The surface that this antibody Fv covers on its target, heat shock protein 15, is made of neighbouring strands, the loops beside them and the start of a helix. Every structure and outcome described here is a computational prediction, and none comes from an assay.

Target sequence: MPQADDSKPRLDKWLWAARFFKTRSLAKQAVEGGKVHYNGARTKPSKEPKVGDLLKIRQGLDDLEVEIVAISEQRRGAPEAQRLYRESDTSIKKREAAAAQRKALRGNSPATAGRPTKKQRRDIRHFHDQNH

Starting binder: VH: EVQLVQSGAEVKKPGSSVKVSCKASGGSFRNYVYSWVRQAPGQGLEWMGGIVPLYGTTNYAQKFQGRVTITADESTSTAYMELSSLRSEDTAVYYCARAVFLYQGADSWGQGTLVTVSS VL: NFMLTQPHSVSESPGKTVTISCTRSSGDSDIRPVYWYQQRPGSAPTTVIYRNDERPSGVPDRFSGSIDSSSNSASLTISGLKTEDEADYYCQSLDSSLAAEVFGGGTKLTVL

Co-folded model of the target and the binder:
């Protein structure tokens, strides 16, 4: 462990703890690959995340926009992970509209009308685990 | 589009309190931030604090800590700001504003509420 | 303490271009979003620039915003000035150390 780190939290570990990515390695790769923007700019895996800062995260075909609410590098269950951030209403609606459009283009007519439940939002957030 | 409509002008005596309302229409209420900003005559804009109705989370400017209380009522889509122990220096137009995130700027503004504190 | 400094006033003729600066008083390696508001006399503020350079629906494309991290500043640029642009303009950004929103002192734009 690099001692010069001074126990500063890392963005790649935070992203993994918040369950945006299945593994720490995938989180690091996503940041290095430009799939994560911090306050509107590209960033690095070692960036120290801070409460109130904004993230734009690309997961597969979806984009999420979230505000950091709490700092943790411990990966727990989905309810605990969701307490680390807040996704805007607009971000949720954009993802739901995009998902519905993709299903319509495949010829399926899913029953996705109305607001998503808490479970549906969690399922959508883990969509990347089932793609590719 | 969201519209923010505030309560009417008020005239208050020093030492009293005022409670201003801000009703939101045309969109979701609970997962947005409702901030309060005031403007004394001839002066600039001054942030007072805000609330996220979904969690009840509030944040107040240090200058107003202890005198301001910001609340929200989801059933009426209305945010409130109450300022106590009024002084003549509190004479101002009070604006509500909506933001997507707690620490970010507004996307919509109310029309303003003039509060006059006179002895 | 974190401050946003704006010129007290600027003026320019119709059809010309004006730039209003907003300078952060302290250095910070992190760039935080800047917002711009227009306030006409007797009216409530309206948002003309969101998150550095985005225009809300209904804001003319002659309004633009930019960030310059080397000078720790933001700018609002209004091209093709119209008399209706005469107003006070405020910038705003986050002070993360105080968890507080900070406004600049405001700039009065006069269109001669």
């Amino acid at each position: 462990m690099p001692q010069a780190d001074d126990s500063k939290p890392r963005l790649d570990k935070w992203l993994w703890a918040a369950r945006f990515f299945k593994t720490r390695s995938l989180a690091k790769q996503a940041v290095e690959g430009g799939k994560v923007h911090y306050n509107g700019a590209r960033t690095k895996p070692s960036k120290e995340p801070k409460v109130g800062d904004l993230l734009k995260i690309r997961q597969g075909l979806d984009d999420l926009e979230v505000e950091i609410v709490a700092i943790s590098e411990q990966r727990r269950g989905a309810p605990e992970a969701q307490r680390l951030y807040r996704e805007s209403d607009t971000s949720i609606k954009k993802r739901e509209a995009a998902a519905a459009q993709r299903k319509a283009l495949r010829g399926n007519s899913p029953a996705t009308a109305g607001r998503p439940t808490k479970k549906q939002r969690r399922d959508i957030r883990h969509f990347h685990d089932q793609n590719h | 589009e969201v519209q923010l409509v505030q309560s009417g002008a008020e005239v208050k005596k020093p030492g009293s309190s005022v409670k201003v309302s801000c009703k939101a229409s045309g969109g979701s209420f609970r997962n947005y931030v409702y901030s309060w900003v005031r403007q004394a005559p001839g002066q600039g804009l001054e942030w007072m604090g805000g609330i996220v109705p979904l969690y009840g989370t509030t944040n107040y400017a240090q200058k107003f800590q202890g005198r301001v209380t910001i609340t929200a009522d989801e059933s009426t889509s209305t945010a409130y700001m109450e300022l106590s122990s009024l002084r003549s220096e509190d004479t101002a137009v009070y604006y509500c504003a909506r933001a997507v995130f707690l620490y970010q700027g507004a996307d919509s503004w109310g029309q303003g509420t003039l509060v006059t504190v006179s002895s | 303490n974190f401050m946003l400094t704006q010129p007290h006033s600027v003026s320019e003729s119709p059809g010309k271009t004006v730039t209003i600066s907003c300078t952060r008083s302290s250095g910070d390696s992190d760039i935080r979003p800047v917002y711009w508001y227009q306030q006409r006399p007797g009216s409530a503020p309206t948002t003309v620039i969101y998150r550095n350079d985005e225009r809300p629906s209904g804001v003319p494309d002659r309004f633009s915003g930019s960030i310059d991290s080397s000078s720790n500043s933001a700018s609002l640029t209004i091209s093709g000035l119209k008399t209706e642009d005469e107003a006070d303009y405020y910038c705003q950004s986050l002070d993360s150390s105080l968890a507080a929103e900070v406004f600049g002192g405001g700039t009065k734009l006069t269109v001669l």

Binder residues carry the label VH or VL and are numbered sequentially along each chain, not by an antibody scheme. Residues without a chain label belong to the target. Each step makes one edit to the working design, meaning the best design so far, and is judged against it.

Does VL L94Y bring about stronger predicted binding than that of the starting design? Yes, stronger binding is predicted. VL Leu94, in CDR-L3, has no lasting contact with the target. The tyrosine lies against Gly52 and forms a hydrogen bond to the backbone of Val51. Glycine has no side chain to keep a ring away, so a flat aromatic with a polar tip plausibly suits this spot. The gain comes even though VH Tyr103 loses its backbone hydrogen bond to Glu67. The edit enters the working design.

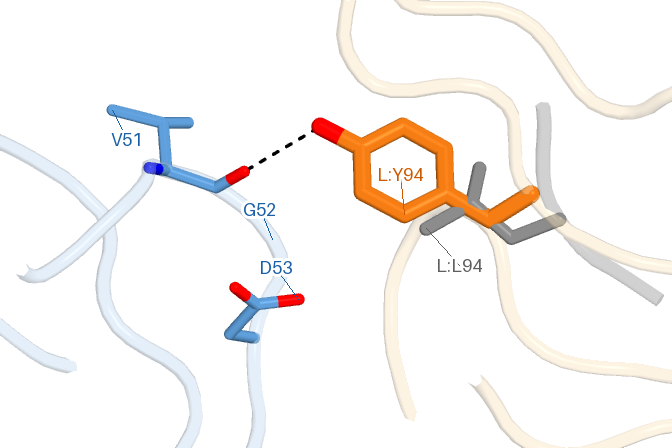
VL L94Y is shown with the old side chain in gray, the new one in orange, and target residues Val51, Gly52 and Asp53 in blue. Dashes in these pictures mark polar contacts in a single prediction; the description keeps to bonds found in a majority of the models.

Would VL R32H be a gain or a loss for binding to the target? A predicted loss. VL Arg32, in CDR-L1, forms a salt bridge with Asp53, although it also sits near the like charge of Lys50. Histidine, shorter and mostly neutral, only grazes Asn39 and Asp53. Among other shifts, VL Tyr94 lets go of Val51 and Gly52. The salt bridge seems to be worth more than any relief from repulsion, and the arginine stays.

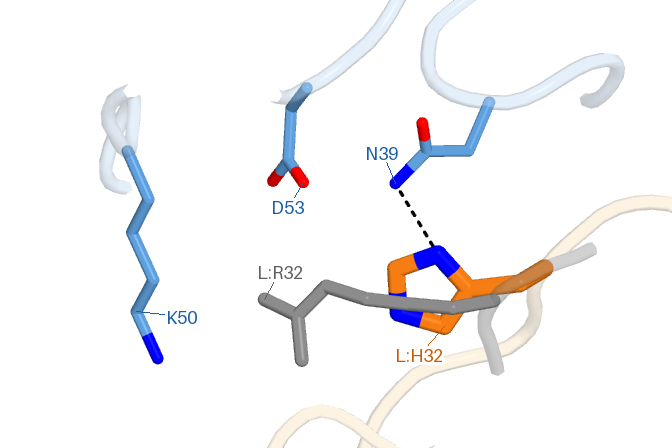
VL R32H is shown with target residues Asn39, Lys50 and Asp53.

If you tried VH F101L, what outcome for binding would you anticipate? A steep decline is predicted. VH Phe101, in CDR-H3, rests on a broad patch formed by Leu54, Glu65, Val66, Glu67, Arg86 and Ser88. With leucine the binder cannot be placed reliably, so there are no new contacts to read. A smaller, branched side chain probably cannot cover the strands as the ring does. The edit is dropped.

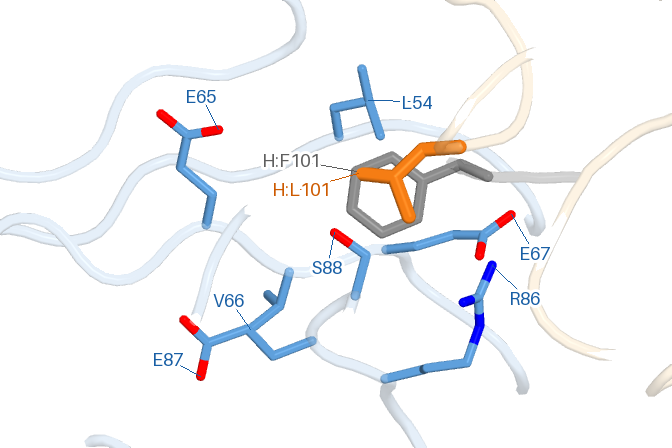
VH F101L is shown among target residues Leu54, Glu65, Val66, Glu67, Arg86, Glu87 and Ser88.

Suppose VH N31W were introduced. What would happen to binding? It is expected to weaken. VH Asn31, in CDR-H1, uses its side chain to hydrogen-bond with Arg86, Asp89 and the backbone of Glu87. Tryptophan keeps the main-chain bond to Arg86 and still leans on Asp89, but the side-chain bonds vanish, and VH Tyr32 parts from Asp89. Bulk appears a poor substitute for a small amide on this polar patch, so the asparagine remains.

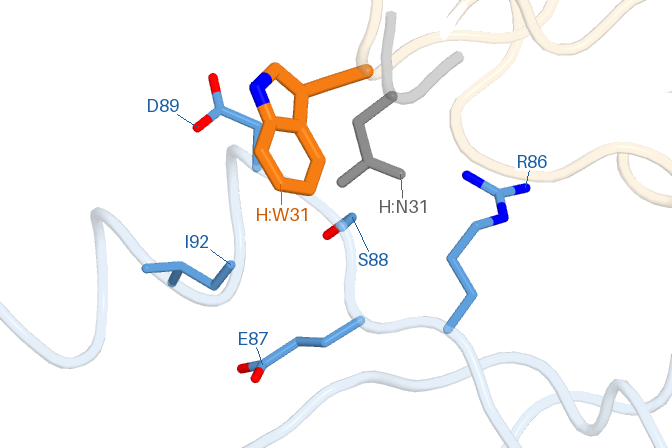
VH N31W is shown beside target residues Arg86, Glu87, Ser88, Asp89 and Ile92.

What is the expected binding outcome of VL A99L relative to the working design? Likely improved. VL Ala99, in CDR-L3, makes no consistent contact, whereas leucine reaches Val51, a natural hydrophobic partner. VL Tyr94 now also settles against Val51, VL Arg32 lies along Asp53, and VH Gln104 gains a hydrogen bond to the backbone of Gly52. VH Phe101 loses touch with Arg86, but the snugger fit around Val51 seems to outweigh that. The edit is carried forward.

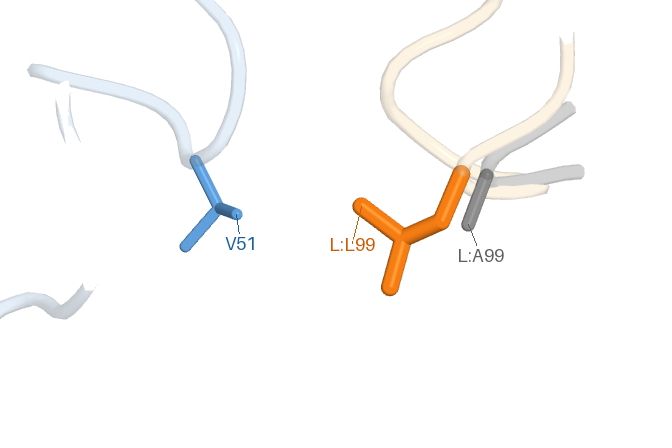
VL A99L is shown next to target residue Val51.

Does VH L54I give stronger binding than the working design has? No; predicted binding is about the same. VH Leu54, in CDR-H2, has no settled contact, and isoleucine merely brushes Arg86. Elsewhere, VL Arg32 loses its close packing with Asp53. Exchanging similar hydrophobic side chains at the rim apparently matters little, and the working design keeps its leucine.

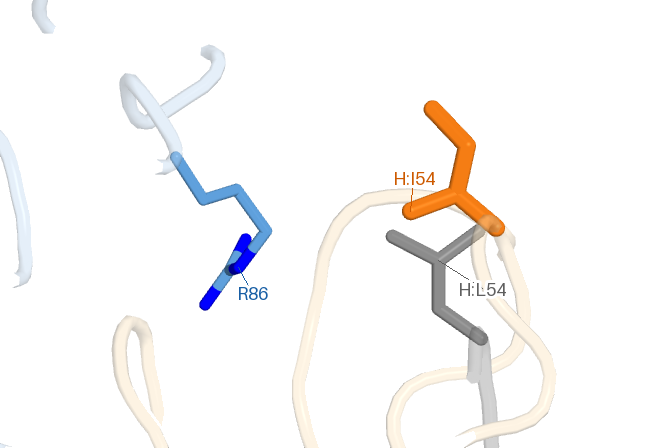
VH L54I is shown near target residue Arg86.

Would VL Y94L be a gain or a loss for binding? A large loss, by prediction. Going back to leucine preserves contact with Gly52 but gives up both the packing against Val51 and the hydrogen bond to its backbone. VL Arg32 also sits less closely against Asp53. This agrees with the first step and suggests that hydrophobic contact alone is not enough here. The tyrosine stays.

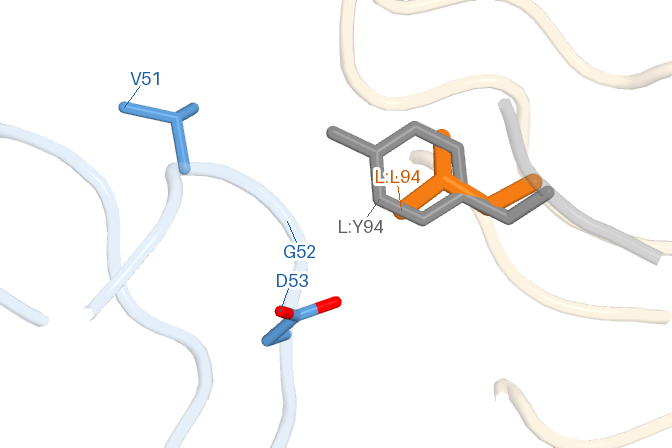
VL Y94L is shown with target residues Val51, Gly52 and Asp53.

If you tried VH V100D, what would you anticipate? A sharp decline in computed binding. VH Val100, in CDR-H3, hydrogen-bonds to Arg86 through its backbone. Aspartate could in principle do the same, yet the variant has no dependable bound arrangement, so contacts cannot explain the result. One possibility is that a charge next to VH Phe101 is costly to bury or disturbs the loop. The valine is retained.

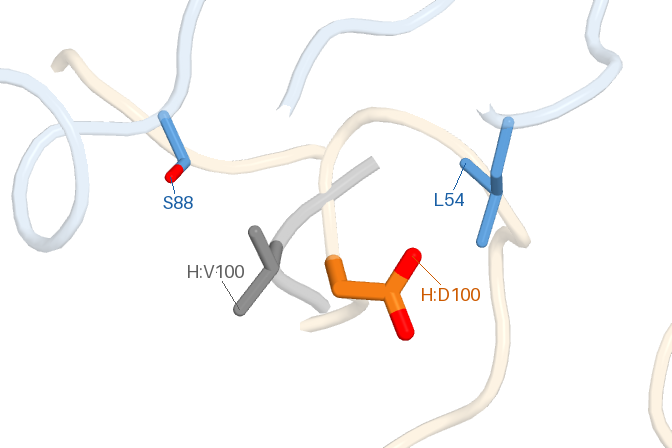
VH V100D is laid onto the earlier design's pose, with target residues Leu54 and Ser88.

Suppose VH V33A were introduced. How would binding respond? It is predicted to improve. VH Val33, in CDR-H1, only skims Arg86, and alanine has no stable contact at all, so the benefit is probably indirect. VH Phe101 regains Arg86, VH Tyr103 recovers its backbone hydrogen bond to Glu67, and VL Arg51 comes to rest on Leu54 as VH Gln104 leaves it. The smaller side chain may give CDR-H3 room to seat itself. This edit joins the working design.

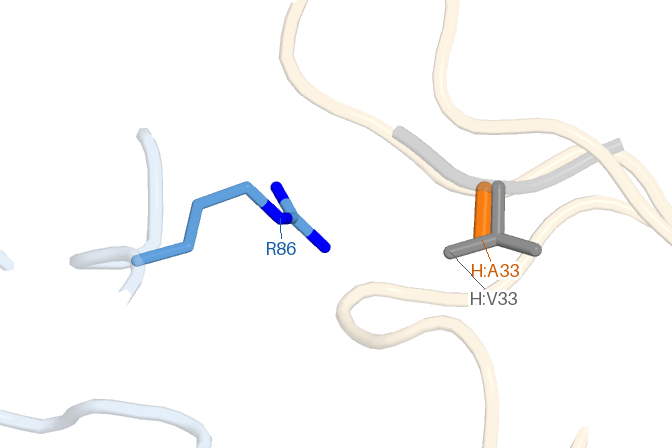
VH V33A is shown beside target residue Arg86.

How is VL R51Y expected to bind relative to the working design? Likely less well. VL Arg51, in CDR-L2, touches Leu54 and forms a salt bridge with Glu65. Tyrosine keeps Leu54, adds Asn39, Gly40 and Lys56, and hydrogen-bonds to the backbone of Gly40. However, the salt bridge goes, as do the bond from VH Tyr103 to Glu67 and the contact of VH Tyr32 with Asp89. Touching more of the target does not seem to repay these losses, and the edit is set aside.

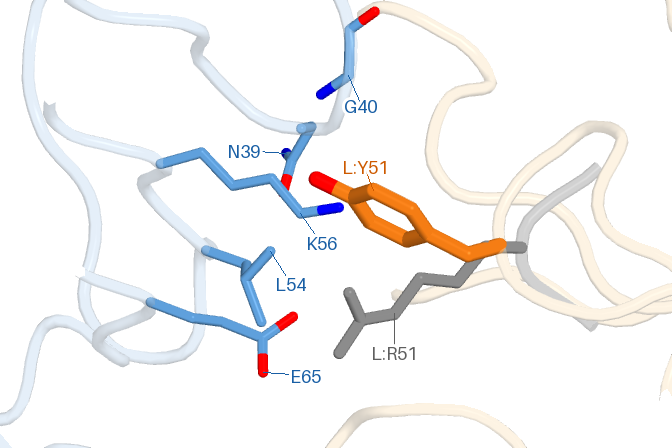
VL R51Y is shown with target residues Asn39, Gly40, Leu54, Lys56 and Glu65.

Does VL Y94K strengthen binding over the working design? No, modelled binding weakens. Lysine keeps the hydrogen bond to the Val51 backbone and the contact with Gly52, and even adds a salt bridge to Asp53. It lacks the tyrosine's packing against Val51. A rigid ring may fill this space better than a flexible charged chain, especially as Asp53 already has a partner in VL Arg32. The working design is unchanged.

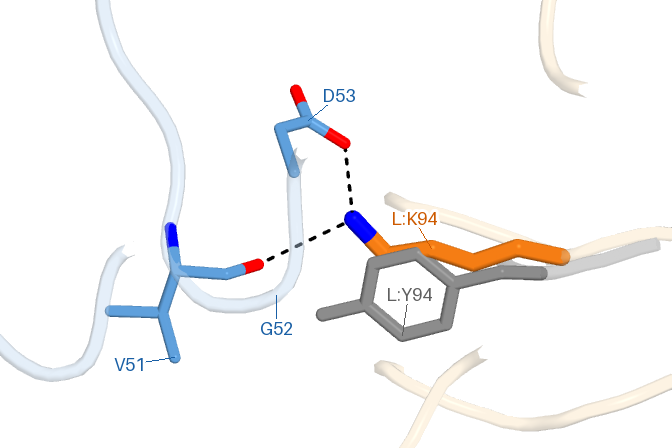
VL Y94K is shown alongside target residues Val51, Gly52 and Asp53.

Would VL S96E count as a gain or a loss? A large predicted loss of binding. VL Ser96, in CDR-L3, lightly touches Lys50 and Val51. Glutamate might look like a partner for Lys50, but the variant yields no trustworthy placement on the target. The cause is therefore uncertain, though crowding or repulsion from nearby Asp53 could contribute. The serine stays.

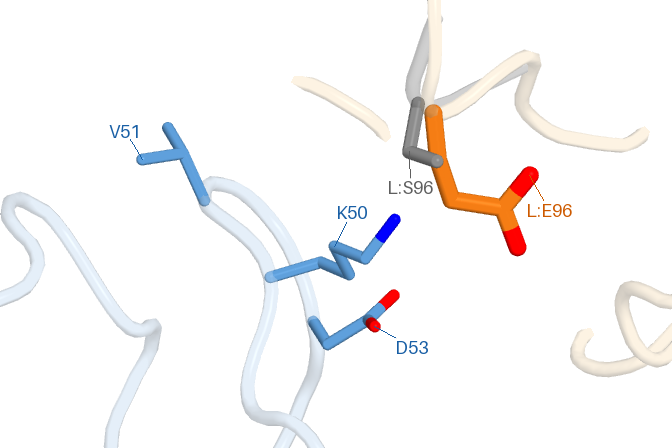
VL S96E is laid onto the earlier design's pose, with target residues Lys50, Val51 and Asp53.

What would you anticipate for binding if you tried VH Y103R? A marked decline is computed. VH Tyr103, in CDR-H3, lies against Gly52 while its backbone hydrogen-bonds to Glu67. Arginine still reaches Gly52, but the backbone bond is lost, along with the bond from VL Tyr94 to Val51. The ring may help hold both loops in position, which a flexible, charged side chain would do less well. The edit is not kept.

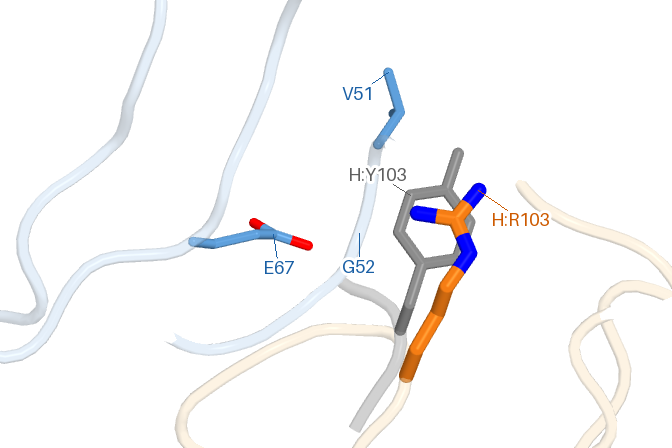
VH Y103R is shown with target residues Val51, Gly52 and Glu67.

Suppose the binder carried VL R32F. What would happen to its binding? It is predicted to weaken greatly. Phenylalanine gives up the arginine's packing and salt bridge with Asp53. Its backbone hydrogen-bonds to Asn39, and VL Asn52 bonds to the backbone of that same residue. Across the interface, VH Asn31 loses its side-chain bonds to Arg86 and Glu87, and VH Tyr32 leaves Asp89. Without the charge pair, the whole binder may shift. The arginine is retained.

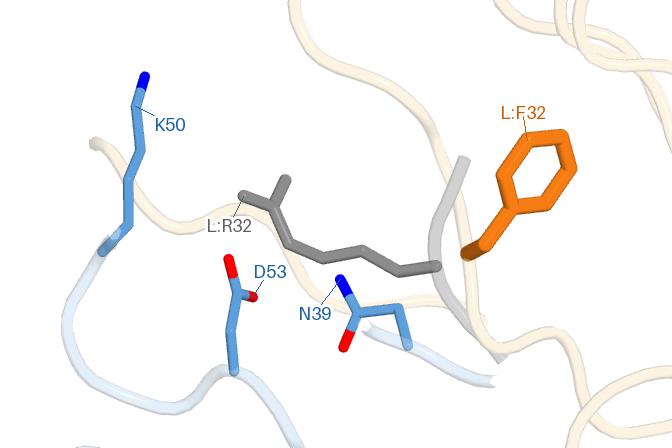
VL R32F is shown near target residues Asn39, Lys50 and Asp53.

What binding outcome is expected of VL R32L relative to the working design? Likely much impaired. Leucine makes only glancing contact with Asn39 and Asp53, and VL Tyr94 no longer nestles against Val51. Histidine, phenylalanine and leucine differ in shape, yet all forfeit the salt bridge and all fare worse, which points to the charge and reach of arginine as what this position needs. The edit is dropped.

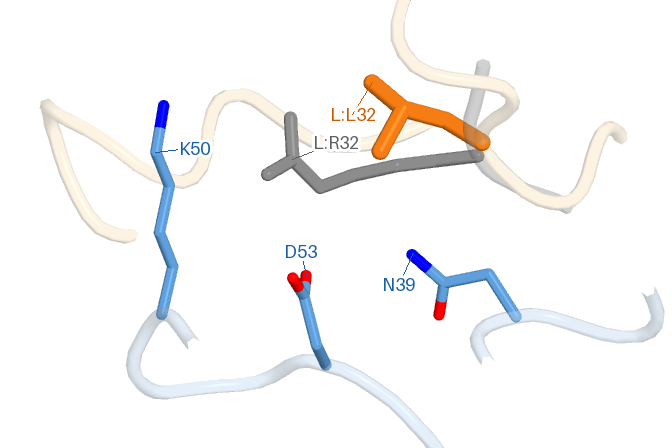
VL R32L is shown beside target residues Asn39, Lys50 and Asp53.

The best design of the series carries VH V33A together with VL L94Y/A99L. It is predicted to bind far better than the start, and its interface is modelled with confidence.

Final binder: VH: EVQLVQSGAEVKKPGSSVKVSCKASGGSFRNYAYSWVRQAPGQGLEWMGGIVPLYGTTNYAQKFQGRVTITADESTSTAYMELSSLRSEDTAVYYCARAVFLYQGADSWGQGTLVTVSS VL: NFMLTQPHSVSESPGKTVTISCTRSSGDSDIRPVYWYQQRPGSAPTTVIYRNDERPSGVPDRFSGSIDSSSNSASLTISGLKTEDEADYYCQSYDSSLLAEVFGGGTKLTVL

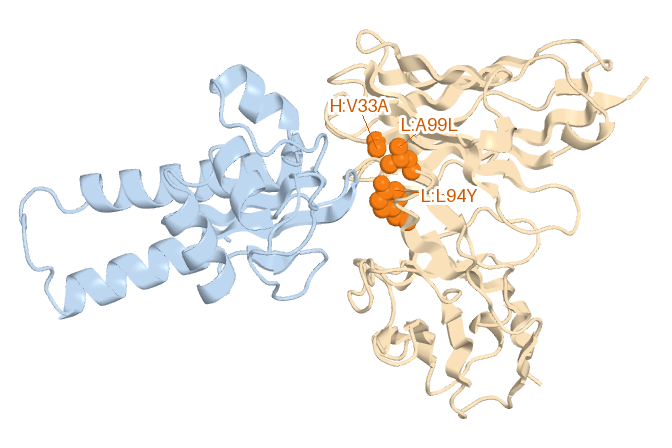
The whole final complex is shown with the target in pale blue, the binder in pale orange, and the side chains that differ from the start as orange spheres.

For this target, the predictions favor an interface centred on CDR-H3, with an aromatic ring at VH 101 spread across the strands, tyrosine at VH 103 against Gly52, and backbone hydrogen bonds to Glu67 and Arg86. Beside that loop, they favor a small hydrogen-bonding amide at VH 31 and alanine over valine at VH 33, while VH 54 accepts leucine or isoleucine about equally.

In VL, they favor tyrosine at 94 and leucine at 99 to enclose Val51, and arginines at 32 and 51 to pair with Asp53 and Glu65. They argue against trading those salt bridges for neutral side chains, replacing the central rings with leucine or long basic residues, adding bulk at VH 31, and placing an acidic side chain at VH 100 or VL 96.